The target is bacterial phosphoribosyl-AMP cyclohydrolase: MTTDPIEPKCREQGSEFLPKFDSNGLLSAVVTHAETAEVLMVAFMDREALDATIASGEAHFHSRSRGRLWKKGESSGHVLKVAEIGVDCDQDALVLRCHPQGPTCHTGAASCFYRRLEDGSLHRV

The starting antibody Fv, numbered sequentially along each chain, is: VH: EVQLVQSGAEVKKPGASVKVSCKASGYTFTDYYMHWVRQAPGQGLEWIGYIVPQVGFTTYRRKFQGRVTMTADTSTSTVYMELSSLRSEDTAVYYCARFEIDQDDVGYLDYWGQGTLVTVSS VL: DVQVTQSPSSLSASVGDRVTITCRSSQSALSTVGTDALSWYLHKPGKAPQLLIYFASIRASGVPDRFSGSGSGTDFTLTISSLQPEDFATYYCQQNKDGRFTFGQGTKVEIK

Folding the sequences together gives this model.
């Protein structure tokens, strides 16, 4: 049964935070550098990850490959300290403006977007 | 095959500085972190810190903060550790070690250099 | 600060003996993704340290079957099922947490 008890105008025009999760219980989160606006990574949040992010001020995601909560940088110390949470018009995606505490990508890159598609091939930036 | 080859032994006086090198080969240098670990005579292994060569990010153990500097030269696949204001208790074998890290930011030290003896004596 | 304590500090054993070394940490090594950030290393004088076990229980490439790791959270065990002459060495556990790397004090395994 695909019913949404919340009308679209409530999410789009109101002031209440009403995050809209997809059929898998997820929404998209884009992480940007709070000072430069550089996109650092894109990941997914379920309710648990969103609540943990708000409560701690440090970014948490839902790992689709592991099927569980993932705190970014928990072992490495390369956490993403959240400065601001932006919410898109229908509240089904977020922008996390963060102060990264180290390289965001596990590869050691500042951003997980360290390659550009050019002429059908990937080139490191 | 992965190899980490360190510079030779050093003898220093108290108050001097030492710079130890670690040249990596057999893998993509910028895809891995490099740690430094030391062992003083009769003591266990002691972590010093690491560098992320791709971006130059460093983390140092608190007791070394202000005395240690790690750098990387990606053109030669070499990391350096410089320890200043040397004391007799800094006498140790210094190791570089490659840190294998997975996409969940969990990892381990899989390959180690042969070690560099630094002796600090008056 | 994380404290990592090994037990025993040293032991004497004969070739063929079963050896058990424990590692206790003041803070859990278990990450939210369910991986323990706990490793075991072997170190002989004059040689570089060698990785034995990572993620608490996974043998590194080339490490013989007689080495096994177990445990989770704060308590871990390295077991050598049948000690060989090349296994006389000092063993270290190591945990990383919040960007910090902590070695245990070491366990020296000596020939009896």
């Amino acid at each position: 049964m695909t019913t949404d008890p919340i009308e679209p105008k409530c999410r789009e025009q109101g002031s209440e935070f009403l995050p809209k999760f997809d059929s898998n219980g997820l929404l998209s989160a884009v992480v940007t550098h709070a000072e430069t606006a550089e996109v650092l990574m894109v990941a997914f949040m379920d309710r648990e990850a969103l609540d943990a992010t708000i409560a701690s001020g440090e970014a948490h995601f839902h790992s689709r490959s592991r099927g569980r909560l993932w705190k970014k940088g928990e072992s490495s110390g390369h956490v993403l300290k959240v400065a601001e949470i932006g919410v898109d018009c229908d509240q089904d995606a977020l922008v996390l403006r963060c102060h990264p505490q180290g390289p965001t990508c596990h590869t050691g890159a500042a951003s997980c977007f360290y390659r550009r598609l050019e002429d059908g091939s990937l080139h490191r930036v | 095959e992965v190899q980490l080859v360190q510079s030779g032994a050093e003898v220093k006086k108290p108050g001097a500085s030492v710079k130890v090198s670690c040249k990596a080969s057999g893998y993509t240098f910028t895809d891995y972190y490099m740690h430094w670990v030391r062992q003083a005579p009769g003591q266990g292994l002691e972590w010093i810190g690491y560098i992320v060569p791709q971006v130059g990010f460093t983390t140092y153990r608190r007791k070394f903060q202000g005395r240690v500097t790690m750098t990387a030269d990606t053109s030669t696949s070499t990391v350096y550790m410089e320890l200043s204001s040397l004391r007799s208790e800094d006498t140790a074998v210094y190791y570089c070690a490659r840190f294998e890290i997975d996409q969940d930011d969990v990892g381990y030290l899989d390959y180690w250099g042969q070690g560099t003896l630094v002796t600090v004596s008056s | 600060d994380v404290q990592v304590t090994q037990s025993p500090s040293s032991l004497s054993a004969s070739v063929g003996d079963r050896v058990t070394i424990t590692c206790r940490s003041s803070q859990s090594a278990l990450s939210t993704v369910g991986t323990d950030a706990l490793s075991w290393y072997l170190h002989k004088p004059g040689k570089a340290p060698q990785l034995l076990i990572y993620f608490a229980s996974i043998r590194a490439s080339g490490v013989p079957d007689r080495f096994s790791g177990s445990g989770s959270g704060t308590d871990f065990t390295l077991t050598i099922s049948s000690l060989q002459p090349e296994d006389f060495a000092t063993y270290y556990c190591q945990q990383n947490k919040d960007g910090r790397f902590t070695f245990g004090q070491g366990t020296k395994v000596e020939i009896k």

All structures and effects on binding described here come from computation, not from experiment.

The first candidate carries light-chain A37->L in CDR-L1 and is predicted to bind better than the start. Alanine only grazes target S75, whereas the longer leucine rests against it, probably filling spare room. Heavy-chain D102 also gains a salt bridge to target R66, and heavy-chain D104 gains hydrogen bonds to target S63 and W70. This design becomes the incumbent.

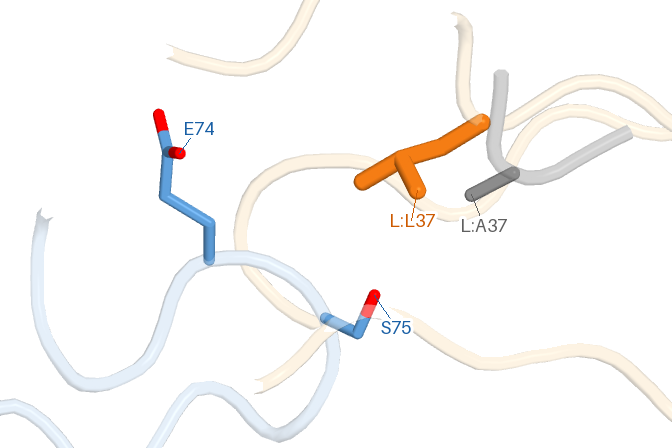
Light-chain A37->L is shown near target E74 and S75, with the old side chain gray, the new one orange and target residues blue. Here and below, any dashes link polar atoms that lie close in one sampled model; the text goes by what most predictions agree on, which may be fewer bonds.

With light-chain S31->A in CDR-L1 and D98->Y in CDR-L3, computed binding goes up sharply. Position 31 hardly reaches the target in either form. Aspartate 98 holds its negative charge close to that of target E74. Tyrosine keeps the backbone hydrogen bond to E74, lies against target G73, E74 and V79, and hydrogen-bonds to target K71. Relieved repulsion and added packing plausibly explain the gain, although the pair is not separated. Both substitutions are carried forward.

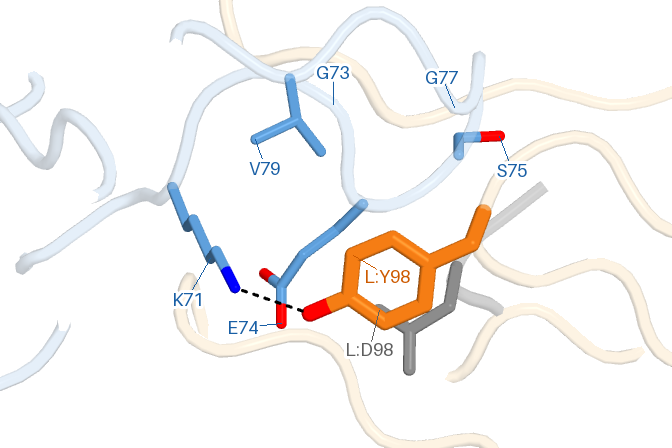
Light-chain D98->Y is shown with target K71, G73, E74 and V79.

Heavy-chain Q54->S in CDR-H2 and D105->H in CDR-H3 give a candidate that is far inferior by the score. It cannot be placed reliably on the target, so only the old contacts offer clues. In the incumbent, Q54 engages target T107 to A109, while D105 forms a salt bridge with target K72 and hydrogen bonds to the backbone of target G73, S75 and S76. A bulkier, mostly neutral histidine seems a poor substitute for that carboxylate.

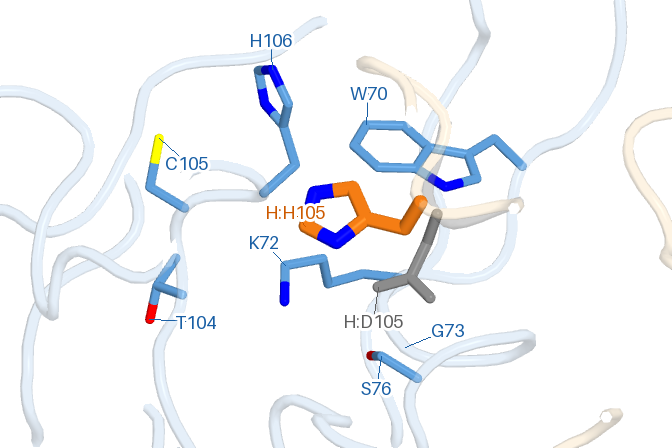
Heavy-chain D105->H is shown with target W70, K72, G73 and S76.

Pairing heavy-chain Y33->L in CDR-H1 with light-chain G99->S in CDR-L3 is expected to hurt greatly. Leucine gives up the tyrosine's contact with target H78. Serine keeps the glycine's backbone hydrogen bond to target S75, but heavy-chain G107 loses its own bond to that residue. Either the missing ring or crowding near S75 could be responsible, and the incumbent stays.

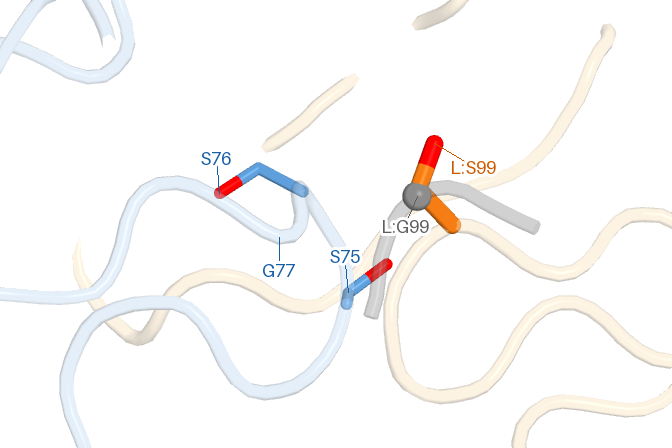
Light-chain G99->S appears beside target S75, S76 and G77.

Heavy-chain F99->L, Q103->L and V106->Q, all in CDR-H3, are together predicted to be harmless, with no gain. Positions 99 and 106 have little target contact before or after. Leucine 103 loses a hydrogen bond to target S65 but still leans on target H106. These positions appear tolerant, and none of the substitutions is kept.

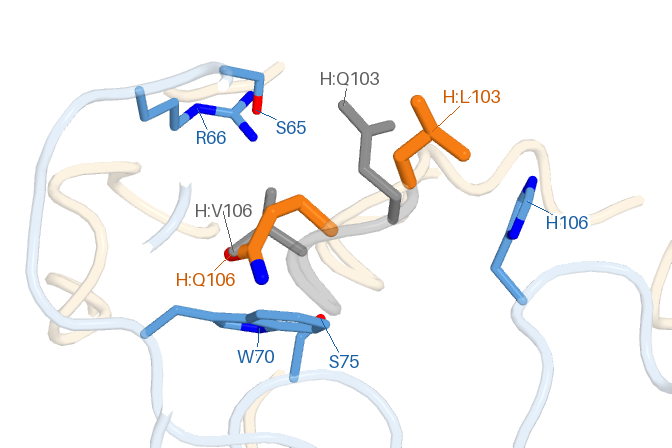
Heavy-chain Q103->L and V106->Q are shown with target S65, R66, W70, S75 and H106.

Computed binding goes down when heavy-chain Q54->S accompanies the reversion light-chain Y98->D. Serine bonds to the backbone of target G108 instead of T107 and loses the glutamine's packing. Aspartate surrenders the aromatic contacts and again sets a like charge beside target E74. Because S54 is compatible with a defined complex here, D105->H is the likelier cause of the earlier, larger drop.

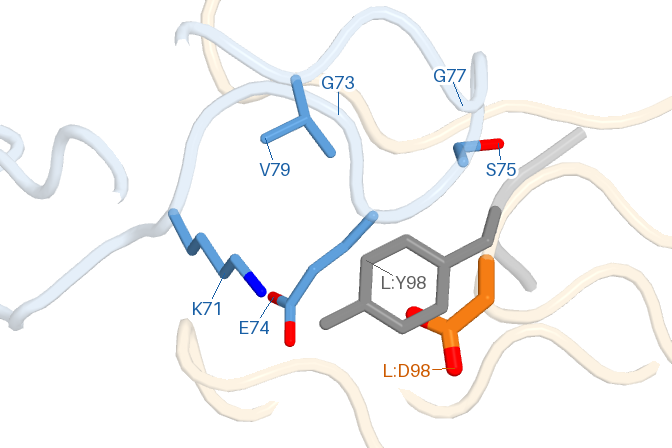
Light-chain Y98->D is shown with target K71, G73, E74 and V79.

A candidate combining heavy-chain V52->I in CDR-H2, heavy-chain Q103->R and light-chain G34->H in CDR-L1 is predicted to bind much worse. Isoleucine still meets target P103 and G108, arginine still meets target H106 without the bond to S65, and histidine adds packing and a hydrogen bond to target R68. However, heavy-chain Q54 loses its hold on target T107 and G108, and heavy-chain V55 leaves target P103. The larger isoleucine may displace its neighbours, or the arginine may suit a surface bearing target R66 poorly, but no single cause is isolated.

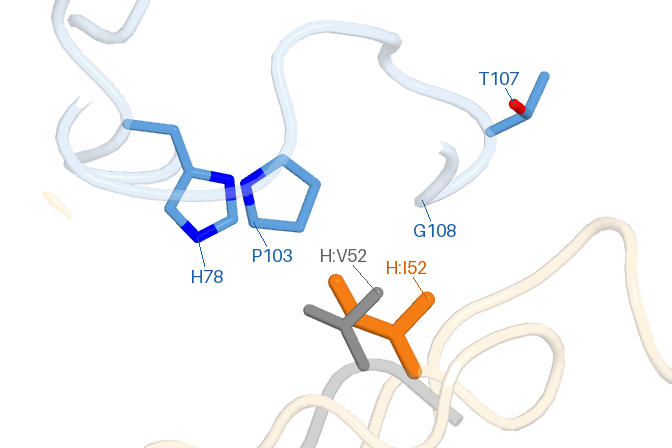
Heavy-chain V52->I appears with target H78, P103, T107 and G108.

Heavy-chain D102->T in CDR-H3, together with light-chain V33->L in CDR-L1 and K97->S in CDR-L3, is predicted to be helpful. The direct contacts do not explain why. Threonine forfeits the salt bridge to target R66, leucine covers target R66 and W70 as valine does, and position 97 remains marginal. The benefit may be indirect, since light-chain N96 now presses on target S75 and hydrogen-bonds to its backbone. All three substitutions enter the incumbent.

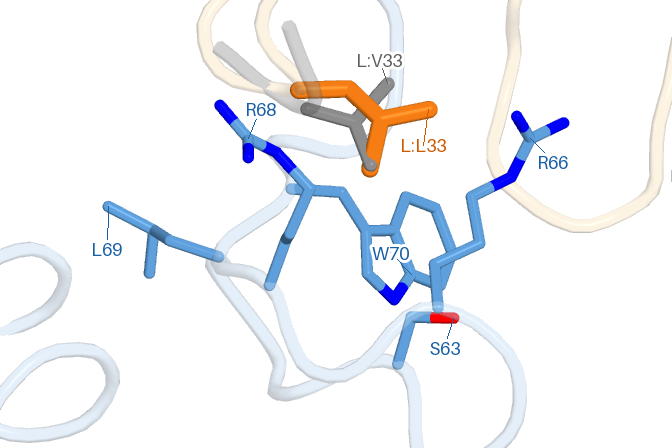
Light-chain V33->L is shown with target R66, R68, L69 and W70.

Heavy-chain T30->E and D31->E in CDR-H1 leave computed binding about level. Position 30 stays at the fringe near target T107, and glutamate 31 preserves the salt bridge to target R124, which suggests that either acid can reach this flexible partner. The incumbent is retained.

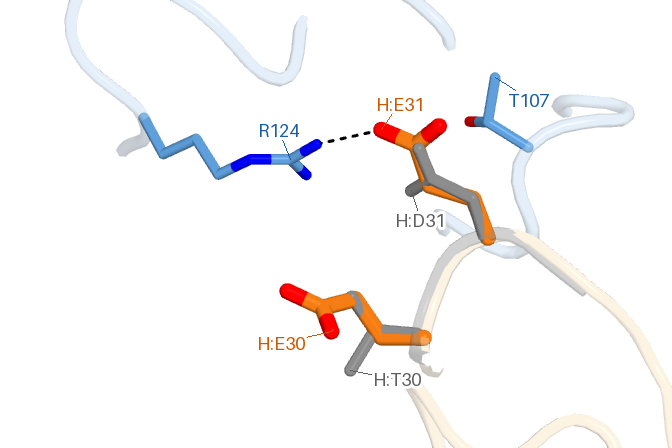
Heavy-chain T30->E and D31->E appear near target T107 and R124.

The candidate with heavy-chain Y33->S and Q103->N is roughly equal by the score and is not adopted. Asparagine maintains contact with target H106, while serine loses both the ring's packing against target H78 and its hydrogen bond to the H106 backbone. The tyrosine thus seems less important than its contacts imply, which shifts suspicion for the earlier loss from heavy-chain Y33->L to light-chain G99->S.

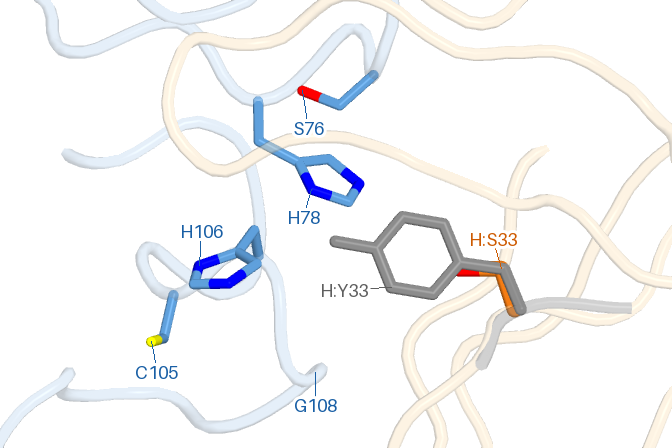
Heavy-chain Y33->S is shown with target S76, H78 and H106.

Heavy-chain V106->I with light-chain G34->A is expected neither to help nor to hurt. Isoleucine, like valine, only skims target R66 and S75, and the alanine methyl group settles against target R68. Small additions at these peripheral sites apparently count for little, and neither is kept.

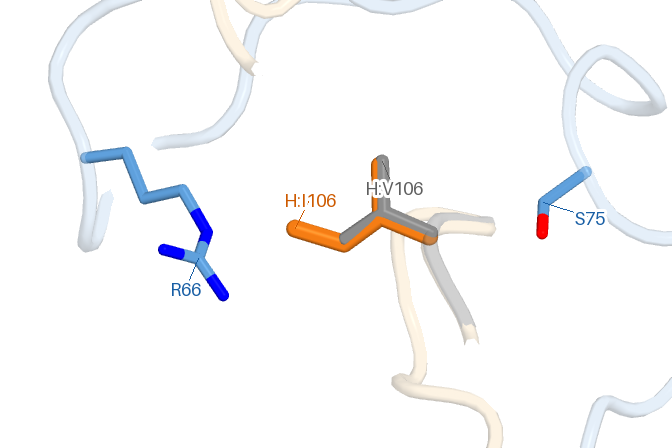
Heavy-chain V106->I appears near target R66 and S75.

Heavy-chain Q54->Y and D105->L, combined with light-chain L37->W, are predicted to be very harmful. No dependable model of the complex emerges. Leucine cannot reproduce the aspartate's salt bridge to target K72 or its hydrogen bonds along target G73 to S76, a reading consistent with the histidine variant. The new aromatic residues may also be too large for their sites near target G108 and S75, so the blame cannot be apportioned.

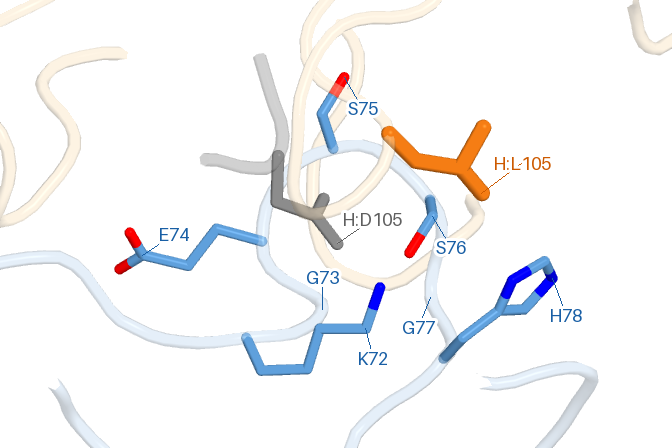
Heavy-chain D105->L, laid onto the incumbent's pose, is shown with target K72 through H78.

With heavy-chain F57->R in CDR-H2 and light-chain N96->I in CDR-L3, the antibody is predicted to bind worse. Phenylalanine lies across target Q101, G102 and P103, whereas arginine packs only against P103 and bonds to the Q101 backbone. Isoleucine still touches target S75 but cannot supply the asparagine's hydrogen bonds. One site loses a flat ring and the other a polar group, and either loss could matter.

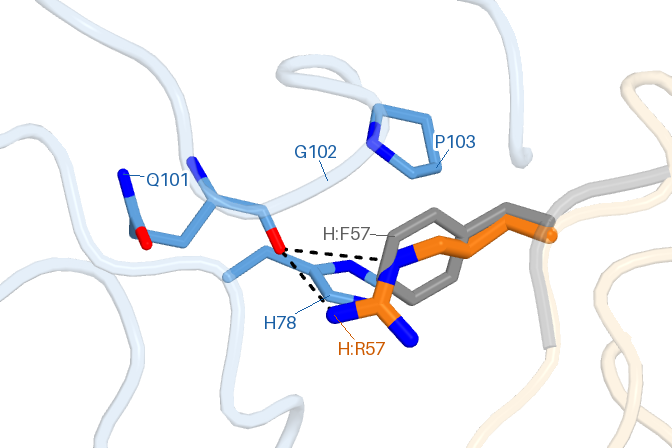
Heavy-chain F57->R is shown with target H78, Q101, G102 and P103.

Light-chain G99->H alone sends computed binding steeply down. The backbone hydrogen bond from this position to target S75 disappears, and histidine forms no lasting contact in return. Light-chain N96 also loses its packing and hydrogen bonds with S75. Taken with the serine variant, this suggests that CDR-L3 needs the small size or backbone freedom of glycine here.

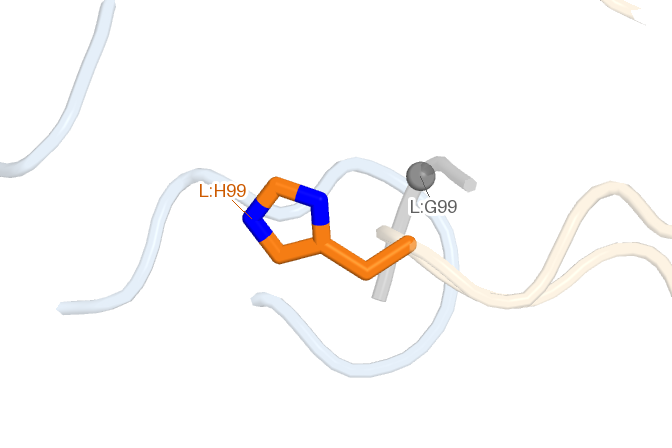
Light-chain G99->H is shown with the old binder laid onto the new pose and no target residue near enough to draw.

The best design overall carries heavy-chain D102->T and light-chain S31->A, V33->L, A37->L, K97->S and D98->Y, and it is predicted to bind far better than the start. Its sequence is: VH: EVQLVQSGAEVKKPGASVKVSCKASGYTFTDYYMHWVRQAPGQGLEWIGYIVPQVGFTTYRRKFQGRVTMTADTSTSTVYMELSSLRSEDTAVYYCARFEITQDDVGYLDYWGQGTLVTVSS VL: DVQVTQSPSSLSASVGDRVTITCRSSQSALATLGTDLLSWYLHKPGKAPQLLIYFASIRASGVPDRFSGSGSGTDFTLTISSLQPEDFATYYCQQNSYGRFTFGQGTKVEIK

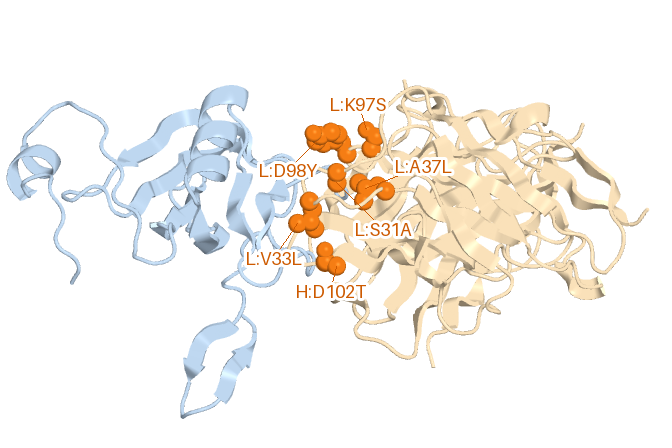
The whole final complex is shown with the target pale blue, the binder pale orange and side chains that differ from the start as orange spheres.

The predictions favor a binder that closely fits the target loop from K71 to S76. The best-isolated preferences are in the light chain: glycine at 99, and leucine over alanine at 37. Grouped substitutions further support aspartate at heavy-chain 105 to pair with target K72 and the loop backbone, tyrosine at light-chain 98 to cover target G73, E74 and V79, and probably a hydrogen-bonding asparagine at light-chain 96. Along target Q101 to A109, they favor leaving the compact V52, polar Q54 and aromatic F57 of the heavy chain in place. Heavy-chain 30, 33, 99 and 106 appear more forgiving, as do 31 with either acid and 103 with the neutral residues tried. The features to avoid are a side chain at light-chain 99, an acid at light-chain 98, loss of the heavy-chain 105 carboxylate and, less certainly, extra bulk at heavy-chain 52 and 54 or a large aromatic residue at light-chain 37.